Student: The target is pimeloyl-ACP methyl ester carboxylesterase from Ekhidna, possibly just one domain of it: MRLVCLHGNSSSPAVFNDLRDVFEDVHTITFPGHGGDFSSNPESDYSLDELRAFAIRHIPQDEPFLLIGNSLGGHIAIEVTPQLKNCVGLVFFASPPLKRPLNIEEAFMPTDILGIFLEADYTQEVIENAMKEIAVNEKVWPLLLSDFKNTDPKFREILGKSILNGELMDEIKILEKLSVPAYVIHGKQDPTPNIDYIKKLKGINKIFQIDQCGHYASIEAPKKFNDIIKQIIQEVEND

The starting nanobody, numbered sequentially along its chain, is: QVQLVESGGGLVQPGRSLRLSCAASGYTFGPLIMAWYRQAPGKQRELVASIFFRGGTYYADSVKGRFTISRDNGKNTVYLQMNSLKPEDTAVYYCNVNLTDYWGQGTQVTVSS

Predicted starting complex, target first:
């Protein structure tokens, strides 16, 4: 089974490194402005409309694949899945599906972390504290901090503007009409998604929860995460 | 439930200034994003300016250099300082918190000779 992976805001493909150690056919997409890319044009390349188009252009669709998205990558995955050829299933984690009209207080728990990921400016202390709050497993904090610093700060600013301009799609309506199964993986200690909200949604086949795990389940709890991906592959192949 | 009370609008001559304020209450967590929108008769509501909890700002091109958004996190209040007002700034101005679909009555700004 081909796996195609979309990273989150101010993250990188490195959040899927432990997945690559177990599965042989893994493709990761690096979004503009991430992984040290400061050569992109912020006003044209960082909008939600362009991020969706970018994902559609760069996802290898020549063979059957499972689409896996983290955080922002999960939102993009939901929104583009109806346009993809050969997608056989959707997995997202740390990405509470958003509806229209938007209300972030329904989909998210009370936290100031969302603001950190929507602003260009930061202090070292602020991002260090954010990484400790968003991820339980301390071994991943150096990677998360490095990835945040290697992201063009204008990406966060333009993303925030894109949301305020109404560029998000109605992801709940998309999920309800999706022709492929959708799966949620949830770190129980992730401070951002409202799991009770997610549990009430239609169009989700299964919700898997991982104890002692935060926002980045793929690297915080790689053994459990990879076992869940193996189970999902079996379910979509037997369908 | 989110409640929003806008104030500070009025009738002013072109080139003058107004300061809008909006008090927000009833939200589940702190206002991460506060914004001003405006709606002229027969037009869609449009984003004017936004400010994030840590002070990052965005301005629509039509108001850059003339308008300044600010916030008082202790009072959960957002302000819009509107300088060099033009007739095309005439609209009802609304604030918004945390991208919710809760809107107050707005405050009328009229710029006319």
């Amino acid at each position: 089974m081909r796996l195609v992976c979309l990273h989150g805001n101010s993250s990188s493909p490195a959040v899927f490194n432990d997945l690559r150690d177990v599965f042989e056919d893994v493709h990761t997409i690096t979004f503009p402005g991430h992984g040290g890319d400061f050569s992109s044009n912020p006003e044209s390349d960082y909008s939600l409309d362009e991020l969706r188009a970018f994902a559609i252009r760069h996802i290898p669709q020549d063979e059957p694949f499972l689409l896996i998205g983290n955080s922002l990558g999960g939102h993009i995955a939901i929104e583009v899945t109806p346009q993809l050829k050969n997608c056989v299933g959707l997995v997202f984690f740390a990405s509470p599906p958003l509806k229209r009209p938007l209300n972030i207080e329904e989909a998210f728990m009370p936290t100031d972390i969302l603001g950190i990921f929507l602003e260009a400016d930061y202090t070292q202390e602020v991002i260090e504290n954010a990484m400790k709050e968003i991820a339980v497993n301390e071994k991943v904090w150096p990677l998360l901090l490095s990835d945040f610093k290697n992201t063009d700060p204008k990406f966060r600013e333009i993303l925030g503007k894109s949301i305020l301009n109404g560029e998000l799609m109605d992801e709940i309506k998309i999920l309800e009409k999706l022709s492929v199964p959708a799966y949620v993986i949830h770190g129980k200690q992730d401070p951002t998604p409202n799991i009770d909200y997610i549990k009430k949604l239609k169009g989700i086949n299964k919700i898997f929860q991982i104890d002692q795990c935060g926002h980045y389940a793929s690297i915080e709890a790689p053994k459990k995460f990879n076992d869940i991906i193996k189970q999902i592959i079996q379910e979509v192949e037997n369908d | 439930q989110v409640q929003l009370v806008e104030s500070g609008g009025g009738l002013v001559q072109p080139g003058r200034s107004l300061r809008l304020s909006c008090a927000a209450s009833g939200y589940t967590f702190g206002p991460l994003i506060m914004a001003w929108y405006r709606q002229a008769p027969g037009k869609q509501r449009e984003l004017v300016a936004s400010i994030f909890f840590r002070g990052g700002t965005y301005y629509a091109d039509s108001v850059k250099g003339r308008f300044t958004i600010s916030r008082d996190n202790g009072k959960n209040t957002v302000y819009l300082q509107m300088n060099s007002l033009k007739p095309e700034d005439t609209a009802v101005y609304y604030c918004n918190v945390n991208l919710t679909d809760y809107w107050g009555q707005g405050t009328q700004v009229t710029v006319s000779s």

Tutor: Every structure and every effect on binding here is a computed prediction, not a measurement.

Student: In the first trial, what do G56T and Y58L, both in the binder's CDR2, do to the strength of the complex?

Tutor: Nothing notable is predicted, so the starting design remains the running best. G56 hydrogen-bonds to the target's E119 through its backbone, whereas T56 uses its side chain and also rests against E119. Y58 touches the target's K161, and L58 adds E157 and G160. CDR1, however, loses contact with the target's M109 and L114, so gains and losses may cancel.

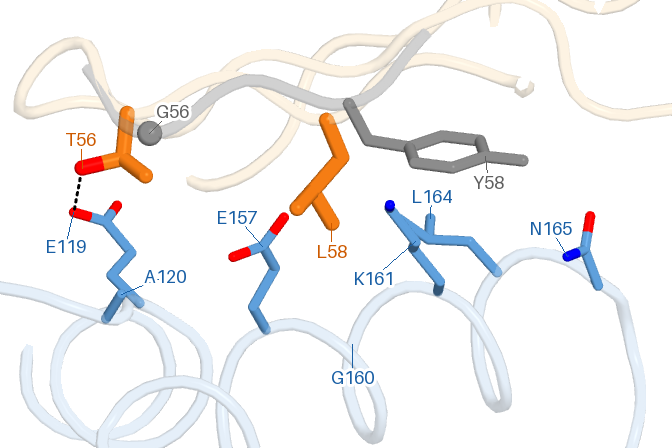
Y58L and G56T near the target's E119, E157, G160 and K161, with old side chains gray, new ones orange and target residues blue. Dashes in these pictures mark polar contacts in a single prediction; a bond that most other predictions lack is treated as absent in the text.

Student: Would F29Y in CDR1, together with F52V in CDR2, hurt how this binder sticks to the target?

Tutor: Yes, the pair is predicted to hurt. F29 lies against the target's E105, M109 and P110, and tyrosine loses M109. The smaller V52 keeps the target's E119 but trades L118 for G115. Either lost hydrophobic contact could be responsible.

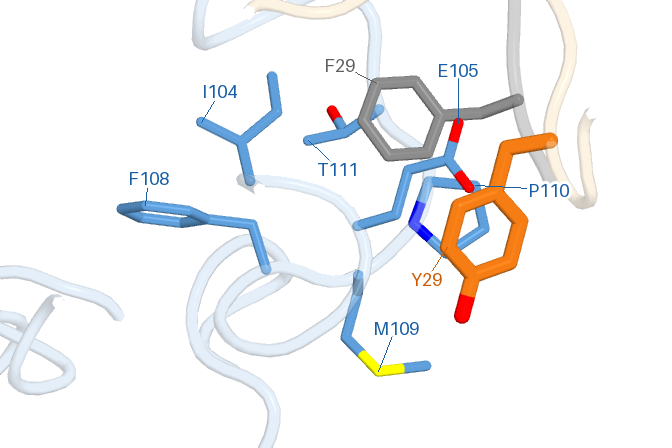
F29Y beside the target's E105, M109 and P110.

Student: Does the variant with R54N in CDR2 and T100L in CDR3 retain less affinity than the running best?

Tutor: Yes, it is expected to retain less. R54 forms a salt bridge with the target's D112 and leans on I116 and V126, while the short, neutral asparagine only grazes E119 and Y122. Position 100 moves from the target's N103 to E105, putting a greasy leucine beside a charge. I can't separate the two effects.

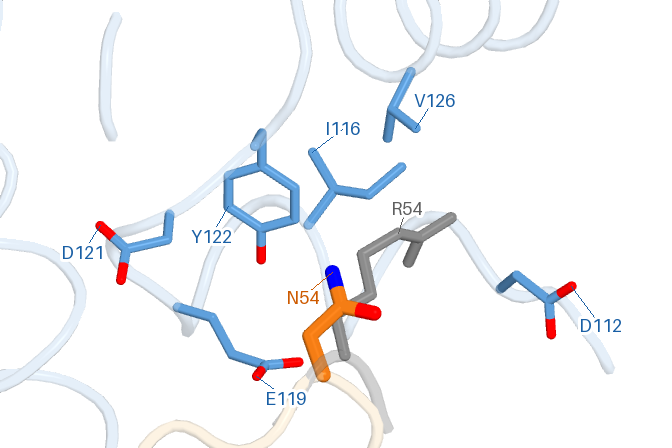
R54N among the target's D112, I116, E119, Y122 and V126.

Student: Is F29I alone predicted to improve on the running best?

Tutor: No, it is a step backward. Like tyrosine, isoleucine keeps the target's E105 and P110 but loses M109. Since this swap stands alone, I infer that phenylalanine's flat, nonpolar ring suits this patch better than a branched chain.

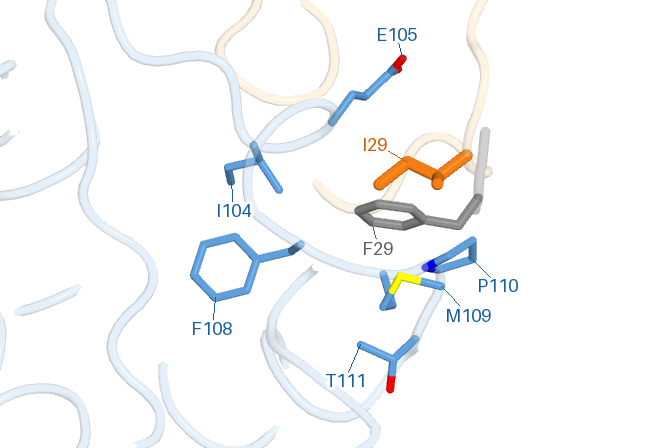
F29I with the target's E105, M109 and P110.

Student: If I introduce F52L and R54A in CDR2, does binding go down?

Tutor: No, predicted binding goes up, and both swaps enter the running best. L52 keeps the target's E119 and exchanges L118 for G160 and L164. A54 gives up the D112 salt bridge, but its backbone hydrogen-bonds to E119, and it nestles against E119 and Y122. Other contacts rearrange: the binder's F29 gains the target's F108, while framework Y37 loses its hydrogen bond to L164. The smaller pair may let the loop settle closer, though neither swap can take the credit alone.

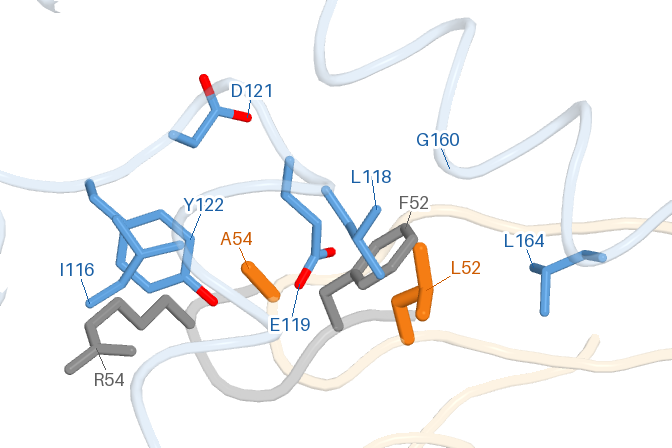
F52L and R54A near the target's L118, E119, Y122, G160 and L164.

Student: Do L32F in CDR1 and S50N in CDR2 strengthen binding?

Tutor: No, modelled binding gets far weaker. L32 only brushes the target's I104, L114 and G115, whereas F32 presses on L114, G115 and L118. Position 50 touches the target's L164 either way, but the binder's L52 loses G160. Perhaps the added bulk displaces CDR2; the contacts don't explain so large a drop.

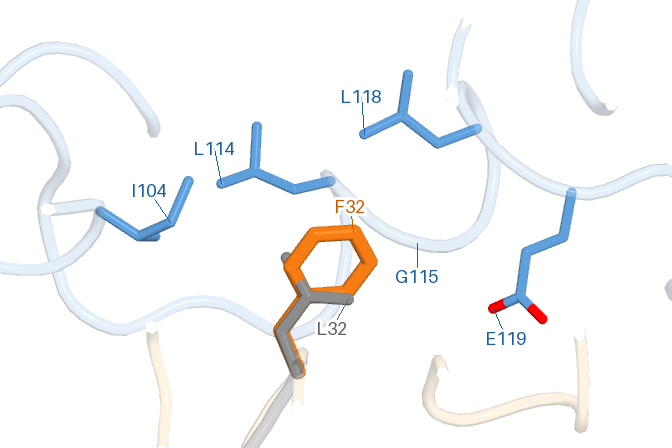
L32F facing the target's I104, L114, G115 and L118.

Student: What does G56T, by itself this time, do to the strength of the complex?

Tutor: It strengthens the complex in the prediction and is carried forward. T56 keeps glycine's backbone hydrogen bond to the target's E119, adds another from its hydroxyl, and packs against E119 and K161. A small hydrogen-bond donor plausibly suits that carboxylate. In the first trial, it came with Y58L and the original residues at 52 and 54, which may have masked the benefit.

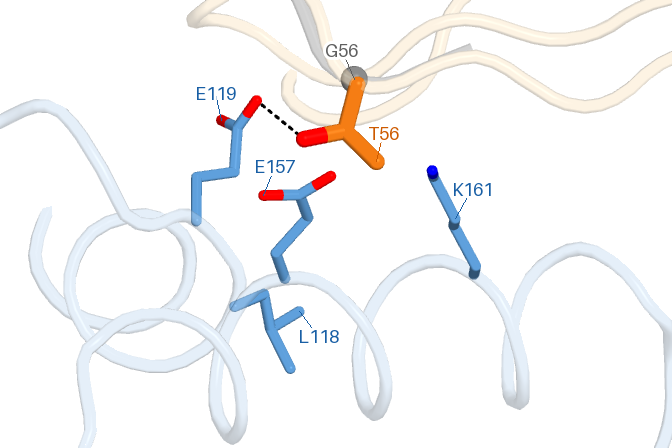
G56T next to the target's E119 and K161.

Student: Would S50L in CDR2 with L99D in CDR3 hurt how the binder sticks?

Tutor: Yes, that is predicted to hurt, and the binder adopts a different pose. S50 and L99 originally touch the target's L164 and L102, respectively. Now D99 forms a salt bridge with the target's R57, which L50 merely skims. A charge is probably a poor partner for L102, although either swap could drive the move.

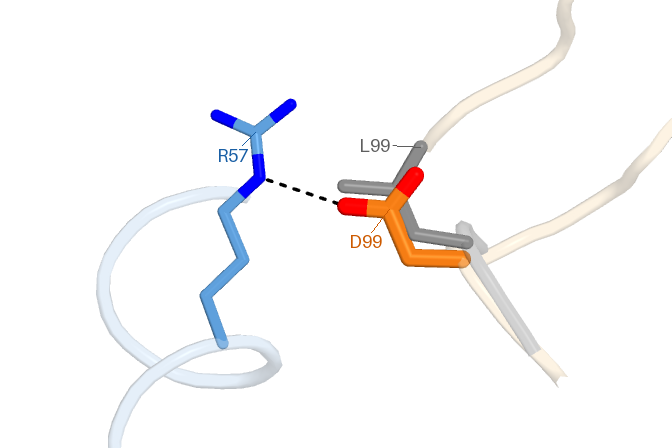
L99D and the target's R57, with the old binder laid onto the new pose.

Student: Does the variant with A54Q in CDR2 and D101G in CDR3 retain less affinity than the running best?

Tutor: Yes, far less, as modelled. Q54 keeps alanine's backbone bond to the target's E119 and its contacts with E119 and Y122. D101 has only a glancing contact with the target's N103, and glycine has no steady one. Farther off, the binder's F29 loses I104, F108 and M109. That may matter, but the local contacts don't reveal the cause.

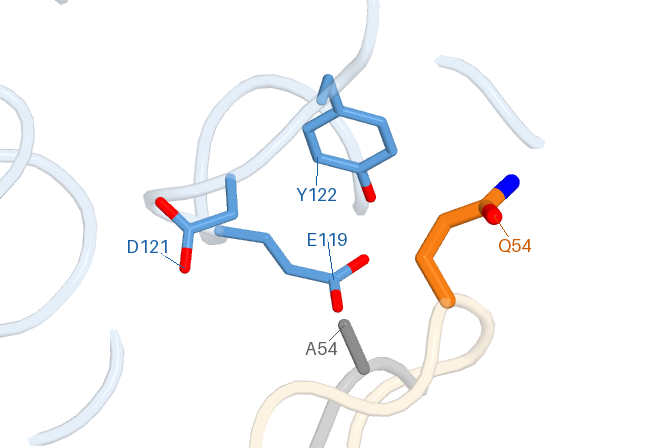
A54Q by the target's E119, D121 and Y122.

Student: Is F29L in CDR1, paired with L52Q in CDR2, predicted to be an improvement?

Tutor: No, it is a large step backward. In the running best, F29 spans the target's I104, E105, F108, M109 and P110, while L52 meets E119, G160 and L164. The variant has no reliable placement, so I can't describe new contacts. Removing the ring and making position 52 polar may undermine two hydrophobic footholds at once.

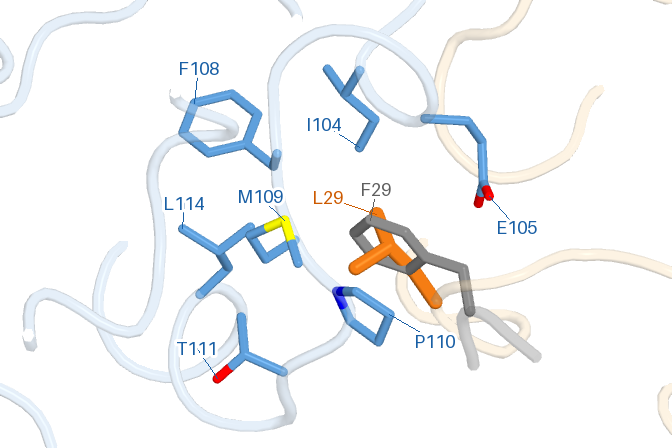
F29L with the target's I104, E105, F108, M109 and P110.

Student: If I introduce S50Y and Y58A in CDR2, does binding go down?

Tutor: Yes, predicted binding drops sharply, and the pose shifts. Where S50 touches the target's L164, Y50 also reaches G160 and K161. But Y58 lies on L164 and N165 and hydrogen-bonds to N165, and alanine keeps none of that. The binder's framework gains contacts with L164, while its F29, I33 and L52 each lose a partner. Apparently a ring at 50 can't stand in for the one at 58.

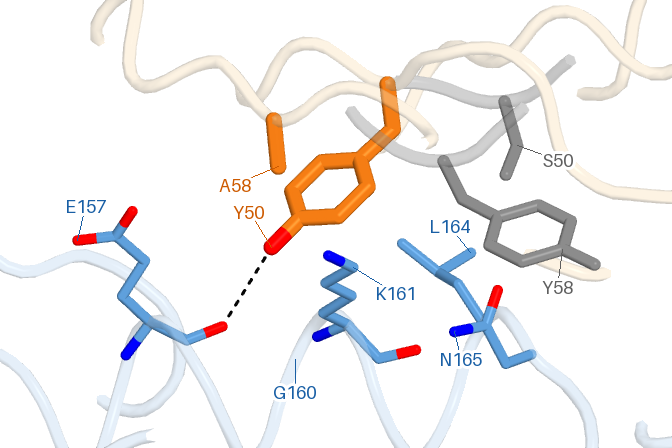
S50Y and Y58A along the target's G160, K161, L164 and N165.

Student: Do T28V in CDR1 and L52N in CDR2 strengthen binding?

Tutor: No, computed binding gets much weaker, and again the binder's position is uncertain. T28 hardly reaches the target's P110, whereas L52 sits against E119, G160 and L164. That makes L52N my main suspect, echoing the glutamine variant, though neither polar swap appears alone.

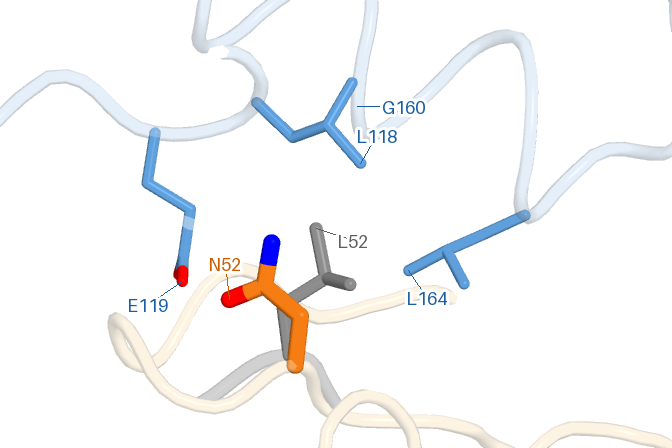
L52N near the target's E119, G160 and L164, with the variant laid onto the earlier design's pose.

Student: What do A54Y in CDR2 and T100S in CDR3 do to the strength of the complex?

Tutor: They are predicted to weaken it greatly. Y54 keeps the backbone bond to the target's E119 and touches E119 and Y122, so its bulk brings no new partner. T100 rests on the target's N103 and E105, which serine, a methyl group smaller, scarcely reaches. The binder's L52 also loses G160. Crowding at 54, looser packing at 100, or both could be the cause.

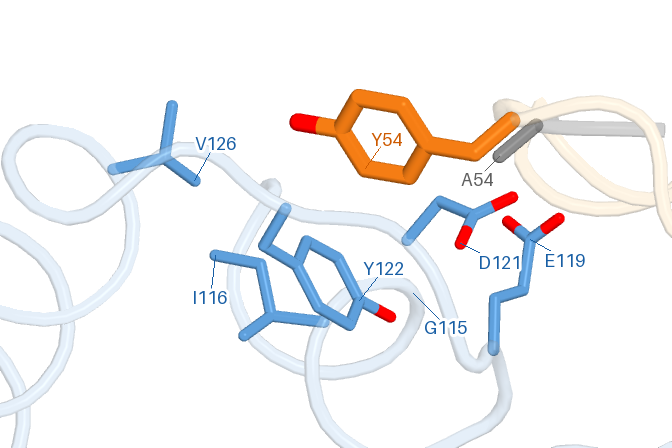
A54Y beside the target's E119, D121 and Y122.

Student: Would G30P and I33L in CDR1 hurt how the binder sticks?

Tutor: No, they should help, according to the prediction, and both are kept. Neither glycine nor proline at 30 contacts the target steadily, and L33 touches the same I104 and L164 as isoleucine. The neighbors change: the binder's L32 now settles on I104, and F29 trades I104, E105 and F108 for T111 and D112. Proline may stiffen the loop, or leucine may fit better; the pair leaves that open.

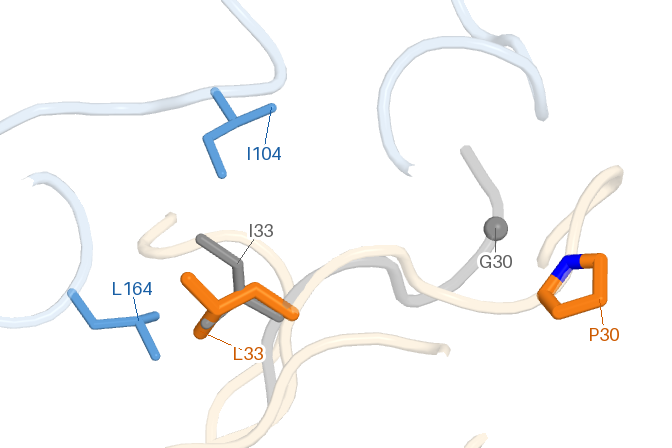
I33L and G30P with the target's I104 and L164.

Student: Which design is best overall?

Tutor: This last one, carrying G30P, I33L, F52L, R54A and G56T. It is predicted to be far better than the start, with a confidently modelled interface.

Its sequence is: QVQLVESGGGLVQPGRSLRLSCAASGYTFPPLLMAWYRQAPGKQRELVASILFAGTTYYADSVKGRFTISRDNGKNTVYLQMNSLKPEDTAVYYCNVNLTDYWGQGTQVTVSS

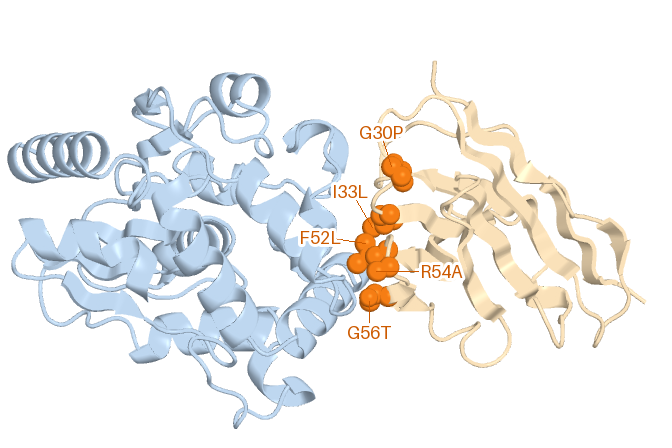
The whole final complex, with the target pale blue, the binder pale orange and side chains that differ from the start as orange spheres.

Student: So what does this target want from a binder?

Tutor: The predictions favor a CDR2 that surrounds the target's E119 with backbone hydrogen bonds from positions 53 to 56, plus a threonine hydroxyl at 56. They favor a small alanine at 54 beside the target's Y122, even at the cost of a salt bridge.

Around the target's I104 and L164, they favor nonpolar packing from leucines at 32, 33 and 52 and tyrosine at 58. The binder's F29 supplies a ring beside P110. In CDR3, L99 covers the target's L102, N98 hydrogen-bonds to I104 and E105, and T100 rests on N103 and E105.

They lean against replacing F29, polar residues at 52, a charge at 99, enlarging 32, 50 or 54, and trimming 58 or 100. Most of those warnings come from paired swaps, so the clearest single-position lessons are phenylalanine over isoleucine at 29 and threonine over glycine at 56.